The nanobody covered a surface of the GGDEF domain of the Escherichia coli diguanylate cyclase DgcP where a largely hydrophobic helical patch adjoins an exposed strand edge. All structures and mutational effects were obtained by computation, and none by experiment.

Target sequence: HKIMIAFIDLDNFKLINDRFGHNSGDLFLIQVGERLNTLQQNGEVIGRLGGDEFLVVSLNNENADISSLRERIQQQIRGEYHLGDVDLYYPGASLGIVEVDPETTDADSALHAADIAMYQEKKHKQKTPFVAHP

Starting nanobody: QVQLVESGGGVVQPGRSLRLSCAASGFTDPGYEMGWYRQAPGKQRELVASIDGYGDSINYADSVKGRFTISRDNSKNTMYLQMNSLKPEDTAVYYCAKYEGIPGLYLIYWGQGTQVTVSS

Structure prediction before any mutation:
Amino acid sequence: HKIMIAFIDLDNFKLINDRFGHNSGDLFLIQVGERLNTLQQNGEVIGRLGGDEFLVVSLNNENADISSLRERIQQQIRGEYHLGDVDLYYPGASLGIVEVDPETTDADSALHAADIAMYQEKKHKQKTPFVAHP
Amino acid sequence: QVQLVESGGGVVQPGRSLRLSCAASGFTDPGYEMGWYRQAPGKQRELVASIDGYGDSINYADSVKGRFTISRDNSKNTMYLQMNSLKPEDTAVYYCAKYEGIPGLYLIYWGQGTQVTVSS
Repeated sequence: HKIMIAFIDLDNFKLINDRFGHNSGDLFLIQVGERLNTLQQNGEVIGRLGGDEFLVVSLNNENADISSLRERIQQQIRGEYHLGDVDLYYPGASLGIVEVDPETTDADSALHAADIAMYQEKKHKQKTPFVAHP
Repeated sequence: QVQLVESGGGVVQPGRSLRLSCAASGFTDPGYEMGWYRQAPGKQRELVASIDGYGDSINYADSVKGRFTISRDNSKNTMYLQMNSLKPEDTAVYYCAKYEGIPGLYLIYWGQGTQVTVSS
């Protein structure tokens, strides 16, 4: 069985800290973590790598794919955040998602591939119209 | 300074109509999405209707479709909610919301709310 690994970078987290203060940044990270934890109901494993980076590991079955995981993660992250005196709409994170065979790929190689995929997604990011409630 | 001011709330009998207005001022870009939310006693605030900055994309909660109409007049920087066929379930504080972009994020501004009470 193959697994999927998603590397998550929270775009503009430094901006949240710098403009709205450390307390707002902490609340943001807590709320992101809480939202991602709902994925554990589907058997995904959630980790925080530090700062503004999260990891999702999904045991892939033959009926799941990267696009489905990407959308599930973004649906959890995207939305309204209430950060004390500040309310924000967060449009989503940068994700690097790879599918790996655990019999042929070690953990360090998988994380490196996910990091590369995340970087490529940032470079190909396109402007989308803002619609908070499609 | 940014302000959203709701008006038009009141006490009405079931089946009657009200029109809410939200006047926005102090925004640097008037073209961002606006919306109406409501909060009934003991319930969480919920989206009622939203309209994008150009009026091209409009959304309604299922519970108000066909009865409520959202619109905006960008020349007056004002959003409206026409509420027809009001029901007791529509009783809530109605809040205007407006989004404003900053580099990389969107701020949400809220009005103070206007009470709508539907009772016989």

Residues were numbered sequentially along each chain, without an antibody scheme. In the starting model, CDR3 residues Ile102, Leu105 and Leu107 covered the target's helical patch (Leu15, Ile16 and Phe20), while binder Tyr106 and Ile108 paired backbone to backbone with target Tyr89 and Asp87. Binder Glu33, Tyr37, Leu47 and Asn59 reached His133 in the target's C-terminal tail.

## Round 1

In the L105Y+L107F variant, predicted recognition of the target was poorer than in the starting design. Binder Leu105 had contacted target Asn12, Leu15, Ile16 and Tyr90, and Leu107 had rested on target Phe20. Aromatic rings may have been too bulky here, but no reliable pose emerged to show it.

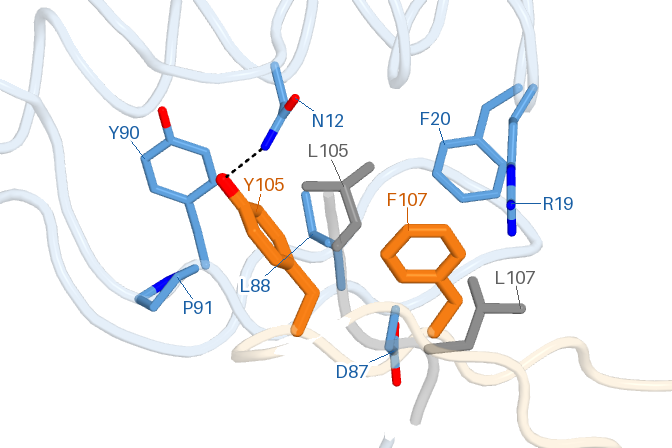
L105Y+L107F near target Asn12, Phe20 and Tyr90, with old side chains gray, new ones orange and target residues blue. The close-ups each come from a single predicted structure, whose polar contacts are dashed; the text goes by what most predictions agree on, which may be fewer bonds.

## Round 2

For G104D+Y106I+L107V+I108T, the computed consequence was a loss in complex formation. The mutations shrank side chains that had lain against target Phe20, Tyr89 and Phe130, and added a charge where the binder backbone had bonded to target Asn12. The variant could not be placed with confidence.

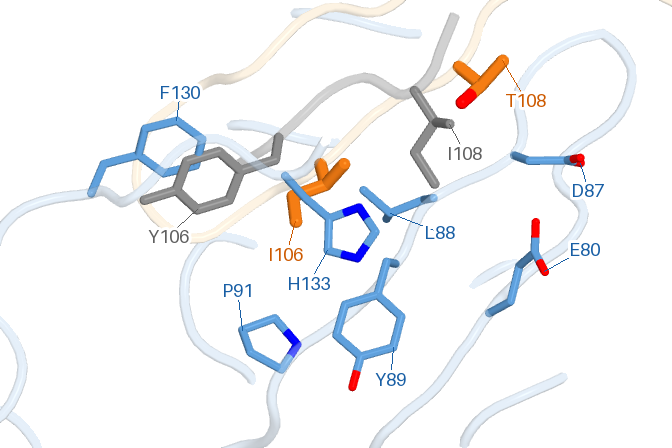
Y106I+I108T beside target Asp87, Tyr89 and Phe130.

## Round 3

With Y99T+G104D+Y106I+L107V included, the binder was expected to underperform the starting design. Binder Tyr99 had hydrogen-bonded to target Glu80 and, like Tyr106, had covered target Tyr89 and Phe130. Removing both rings might explain why the binding mode became uncertain.

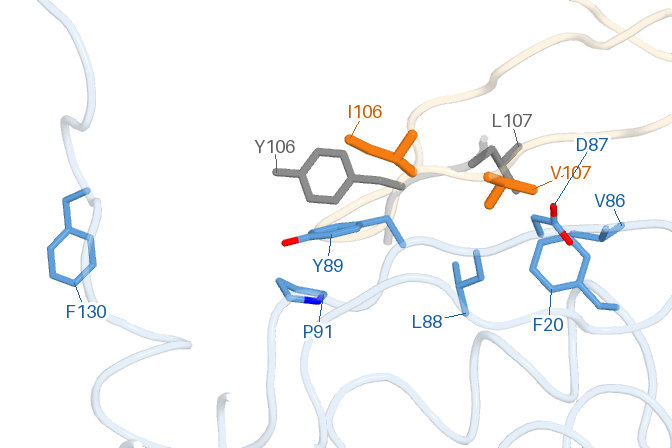
Y106I+L107V with target Phe20, Val86 and Tyr89.

## Round 4

Due to Y106I+I108T, the modelled interaction was undermined. Both original residues had paired with the target strand and leaned on its Tyr89. Backbone pairing remains possible for the replacements, so reduced side-chain packing was a plausible cause, although no dependable model confirmed it.

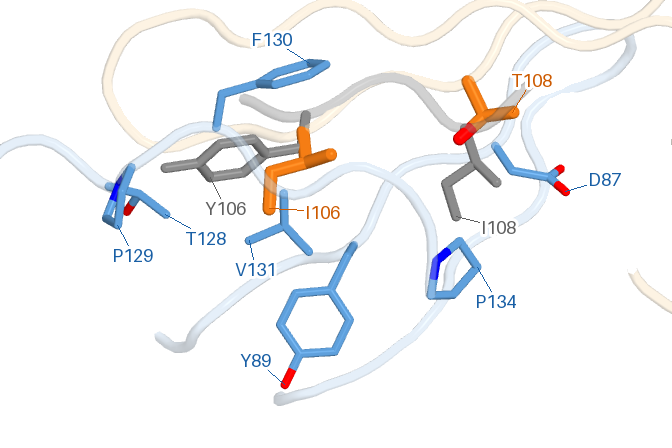
Y106I+I108T near target Asp87, Tyr89 and Phe130.

## Round 5

The Y99N+Y106L variant was predicted to recognize the target less well than the starting design, and its placement was unclear. As in round 3, smaller residues replaced both tyrosines facing target Tyr89 and Phe130, suggesting that the starting pose relied on aromatic packing.

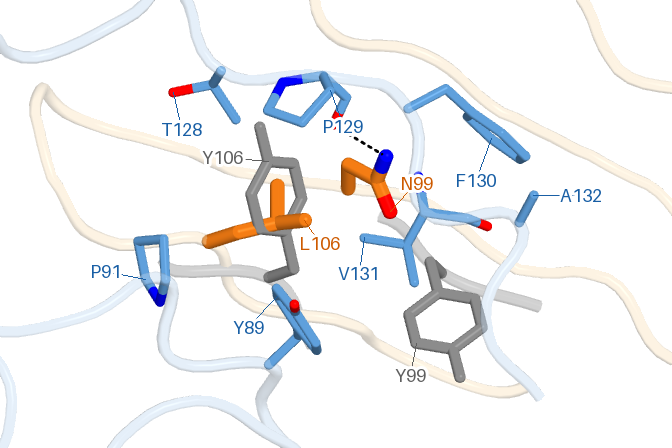
Y99N+Y106L with target Tyr89, Phe130 and Ala132.

## Round 6

L107V+I108T brought a computed loss in complex formation. Valine shortened the side chain that had touched target Phe20, and threonine put a hydroxyl where isoleucine had met target Leu88 and Tyr89. Less hydrophobic surface may have mattered, but the new contacts could not be assigned.

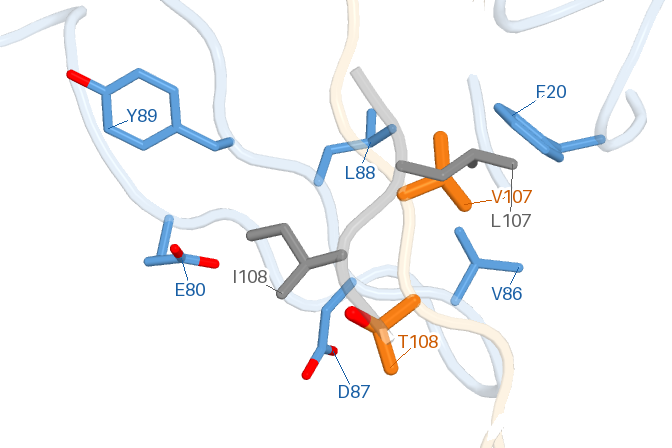
L107V+I108T beside target Phe20, Asp87 and Leu88.

## Round 7

Carrying I102L+G104D+Y106I+I108T, the binder was expected to fall short of the starting design. Changes facing target Phe20 and Asn12 did not rescue the pair from round 4, and no trustworthy pose resulted.

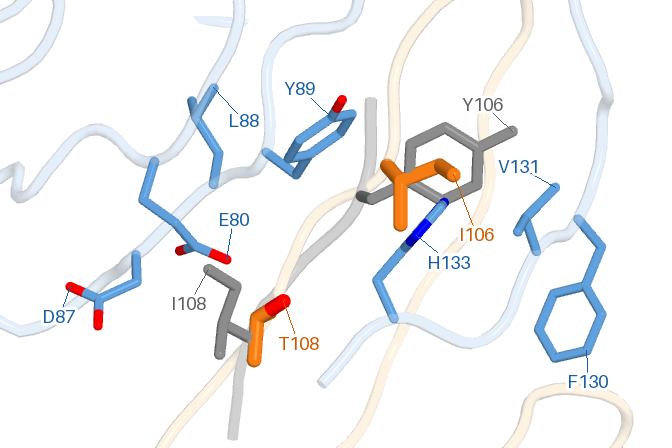
Y106I+I108T with target Glu80, Asp87 and Tyr89.

## Round 8

E33F+N59I+G104N+I108K weakened the predicted interaction and left its geometry unresolved. Binder Glu33 and Asn59 had hydrogen-bonded to the target's tail, which their nonpolar replacement side chains could not do. Lysine also introduced a charge where isoleucine had packed along the target strand.

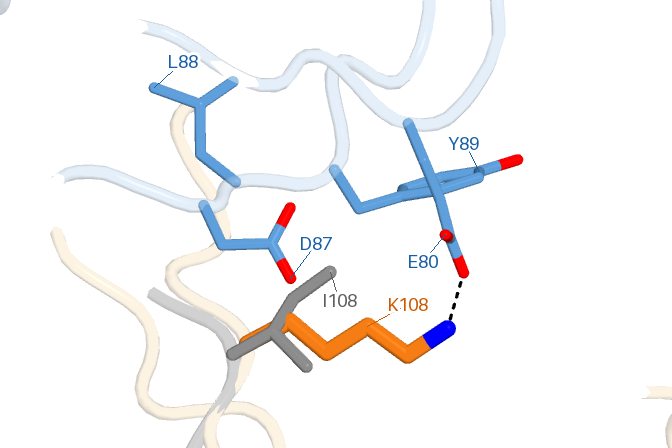
I108K near target Glu80, Asp87, Leu88 and Tyr89.

## Round 9

In the I102Y+P103D+L105S+L107R variant, computed recognition was poorer than in the starting design. Polar or charged groups replaced nonpolar residues facing target Leu15, Ile16 and Phe20. Such groups are costly to bury, which probably contributed to the lack of a credible pose.

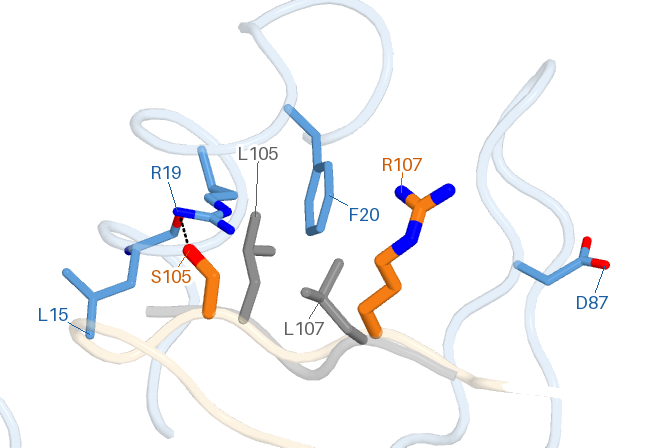
L105S+L107R near target Leu15, Arg19 and Phe20, with the old binder laid onto the new pose.

## Round 10

For I102W+L105M, the predicted consequence was a gain in complex formation. Binder Ile102 had packed only against target Phe20, whereas the broad tryptophan ring also reached target Leu15 and Arg19. Binder Met105 exchanged target Leu15 for Leu88 and kept Asn12, Ile16 and Tyr90, its flexible chain perhaps suiting the space between helix and strand.

Binder Pro103 now touched target Leu15, although hydrogen bonds to target Asn12 and from binder Glu33 to target His133 were lost. Neither mutation could be credited alone, and both were carried forward as the best design so far.

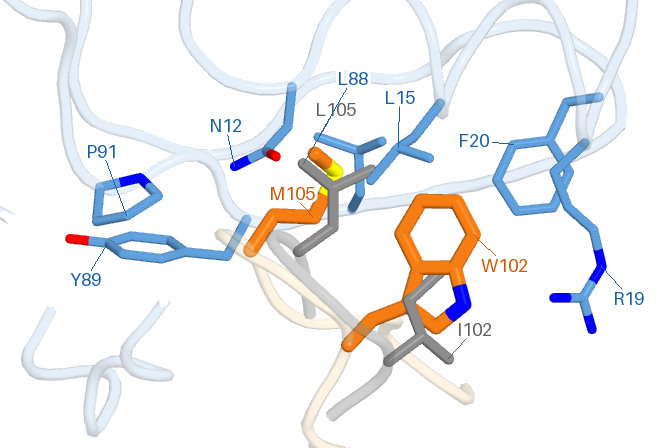
I102W+L105M among target Leu15, Arg19, Phe20 and Leu88.

## Round 11

With P103T+I108T included, the binder was expected to track the best design so far closely. In a shifted pose, binder Thr103 traded packing on target Leu15 for a backbone hydrogen bond to Asn12, and binder Thr108 kept only its backbone bond to target Asp87. A new salt bridge between binder Glu100 and target Arg19 may have offset the lost packing. The pair was not retained.

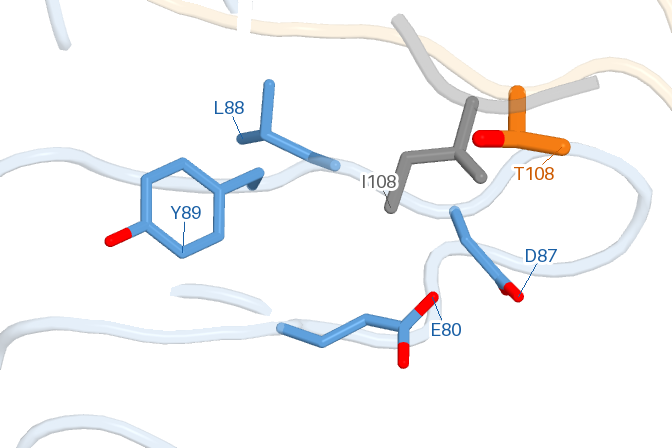
I108T beside target Glu80, Asp87, Leu88 and Tyr89.

## Round 12

Due to P103T+G104D+Y106I+L107V, the modelled interaction was slightly reinforced. Where glycine had only grazed the surface, binder Asp104 hydrogen-bonded to target Asn12 and lay against Pro91. Binder Ile106 preserved the pairing with target Tyr89, and binder Val107 still met target Phe20, while binder Thr103 made little contact.

The pose shifted, bringing binder Glu100 to target Arg19 and extending binder Trp102 onto target Ile16 and Leu88. All four mutations were kept. Three had appeared in the poorer variants of rounds 2 and 3, suggesting that their value depended on the surrounding loop.

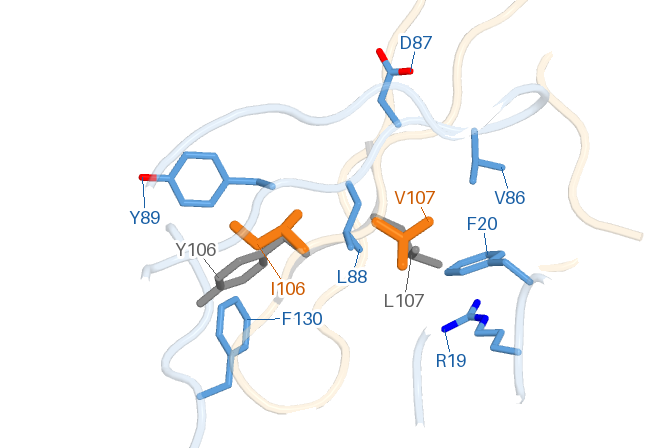
Y106I+L107V with target Phe20, Tyr89 and Phe130.

## Round 13

In the P30I+I108T variant, predicted recognition was poorer than in the best design so far. Binder Ile30 gained contacts with Ala132 and Pro134 in the target's tail. However, binder Thr108 lost packing on target Glu80 and Asp87, Trp102 left target Ile16 and Leu88, and Asp104 lost its bond to target Asn12. The tail contacts apparently did not compensate.

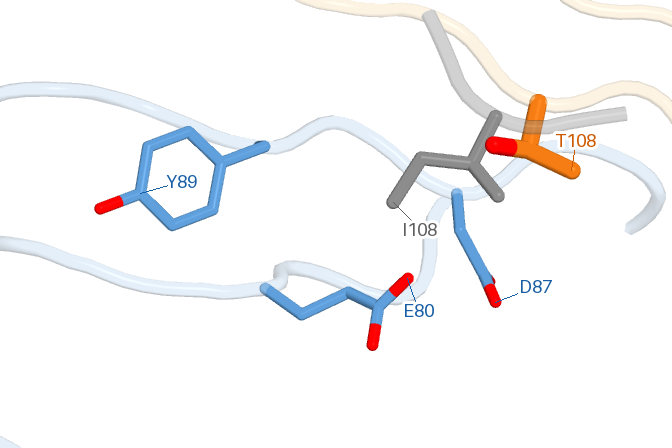
I108T near target Glu80, Asp87 and Tyr89.

## Round 14

G55T+W102L produced a slight loss in computed complex formation. Binder position 55 had no stable contact before or after. The smaller Leu102 retained target Leu15 and Phe20 but gave up Ile16, Arg19 and Leu88, a possible cost in this sequence context.

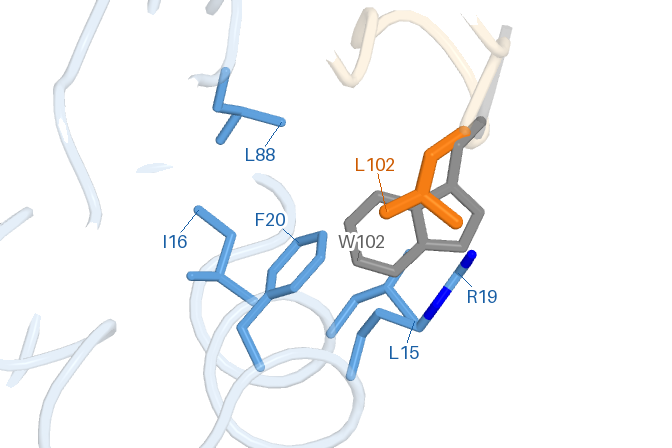
W102L among target Leu15, Ile16, Arg19, Phe20 and Leu88.

## Round 15

With W102L+I108T included, the binder was predicted to outbind the best design so far. Here binder Leu102 held target Arg19 as well as Leu15 and Phe20, and binder Thr103 settled against target Asn12. Binder Thr108 again kept only its backbone bond to target Asp87. Each mutation had fared worse with other partners, so the pair may have seated the loop better together, although the contacts explained this only partly. Both were carried forward.

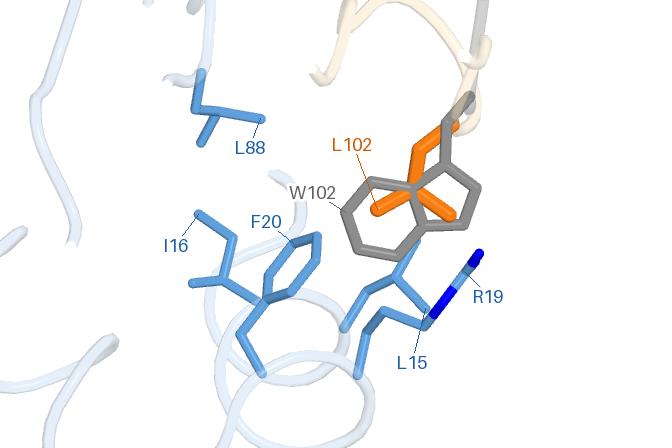
W102L facing target Leu15, Arg19 and Phe20.

## Round 16

Due to G53L+Y99T, the modelled interaction was probably undermined. Binder Tyr99 had by now lost steady contact, threonine restored none, and Leu53 merely brushed target His133. Binder Tyr32 and Tyr54 gained contacts with the target's tail, while Ile106 lost target His133 and Val107 lost target Val86. The pair was set aside.

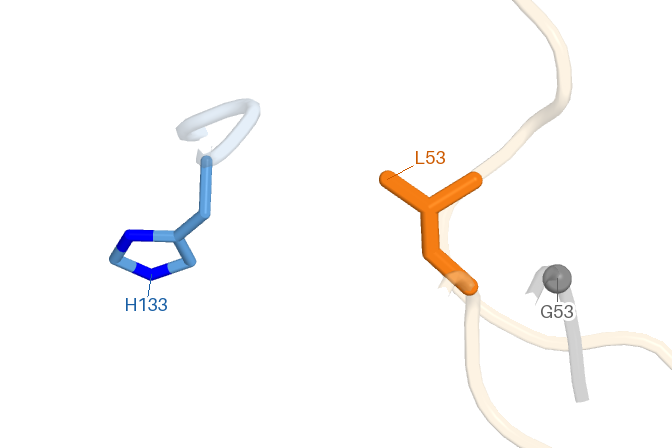
G53L beside target His133.

## Round 17

In the Y32L+M34E variant, predicted recognition improved over the best design so far. Neither CDR1 position touched the target consistently before or after, and binder Leu102 lost its packing on target Arg19. The contacts therefore did not explain the gain, which may have been indirect. Both mutations were kept.

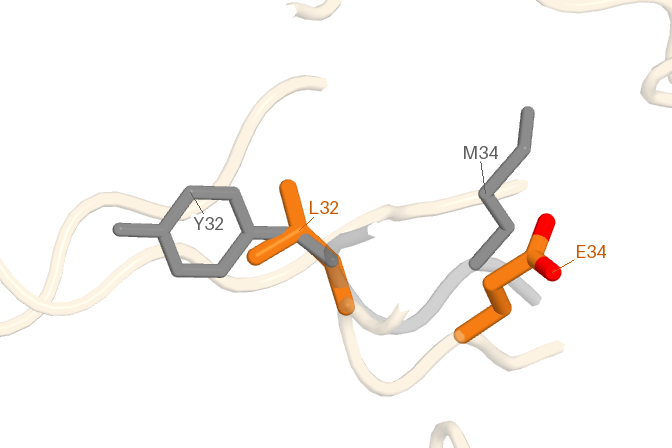
Y32L+M34E, with no target residue near enough to be drawn.

## Round 18

Y54R+G101L made little difference to computed complex formation. Binder position 54 remained without stable contact, and Leu101 reached target Phe130. Packing was also gained on target Arg19 and Thr128, but binder Val107 left target Val86. These changes may have cancelled out, and the pair was not adopted.

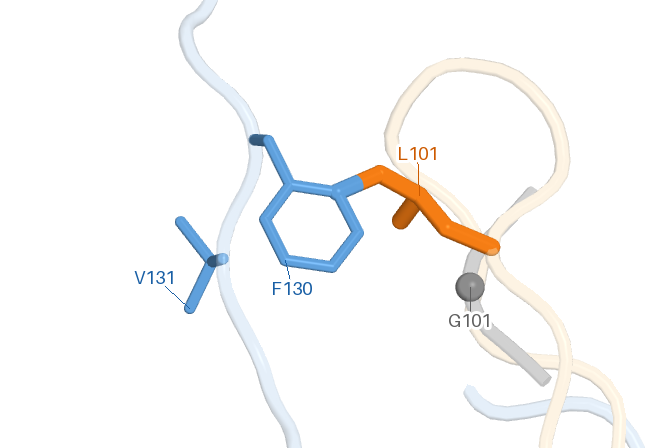
G101L near target Phe130 and Val131.

## Final design and target preferences

The best design overall came from round 17 and carried Y32L+M34E+I102L+P103T+G104D+L105M+Y106I+L107V+I108T. Its predicted binding was far better than that of the start, with moderate confidence in the modelled interface.

Final nanobody: QVQLVESGGGVVQPGRSLRLSCAASGFTDPGLEEGWYRQAPGKQRELVASIDGYGDSINYADSVKGRFTISRDNSKNTMYLQMNSLKPEDTAVYYCAKYEGLTDMIVTYWGQGTQVTVSS

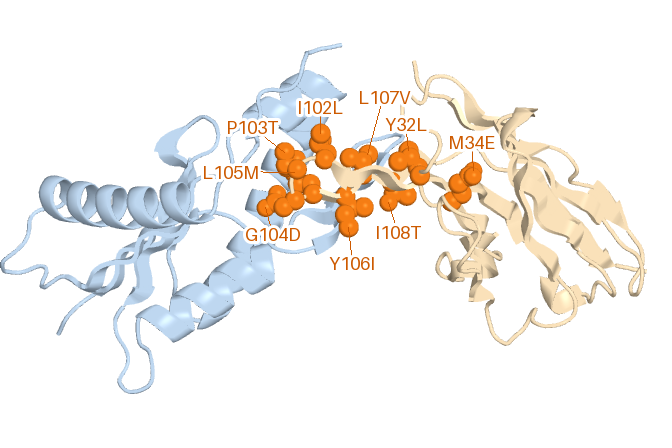
The final complex, with the target pale blue, the binder pale orange and side chains that differ from the start as orange spheres.

The predictions favored an interface carried by CDR3, with moderately sized hydrophobic side chains over the helix and adjoining strand. Binder Leu102 covered target Leu15 and Phe20; binder Met105 lay among target Asn12, Ile16, Leu88 and Tyr90; and binder Val107 bridged target Phe20 and Val86. Binder Ile106, Thr108 and framework Trp110 paired through their backbones with target Tyr89, Asp87 and Asp85, respectively. The β-branched residues at 106 and 108 plausibly suited this strand pairing, but featured in gains only after the loop had changed elsewhere.

Polar side chains were favored at the rim, where binder Thr103 and Asp104 hydrogen-bonded to target Asn12. Target Arg19 formed a salt bridge with binder Glu100 and a hydrogen bond with binder Tyr109.

The predictions disfavored combinations that placed aromatic rings at both binder positions 105 and 107, covered the hydrophobic patch with polar or charged groups, or traded central contacts for the target's tail. They also disfavored trimming the strand-facing side chains before packing at binder positions 102 and 105 had been remodelled.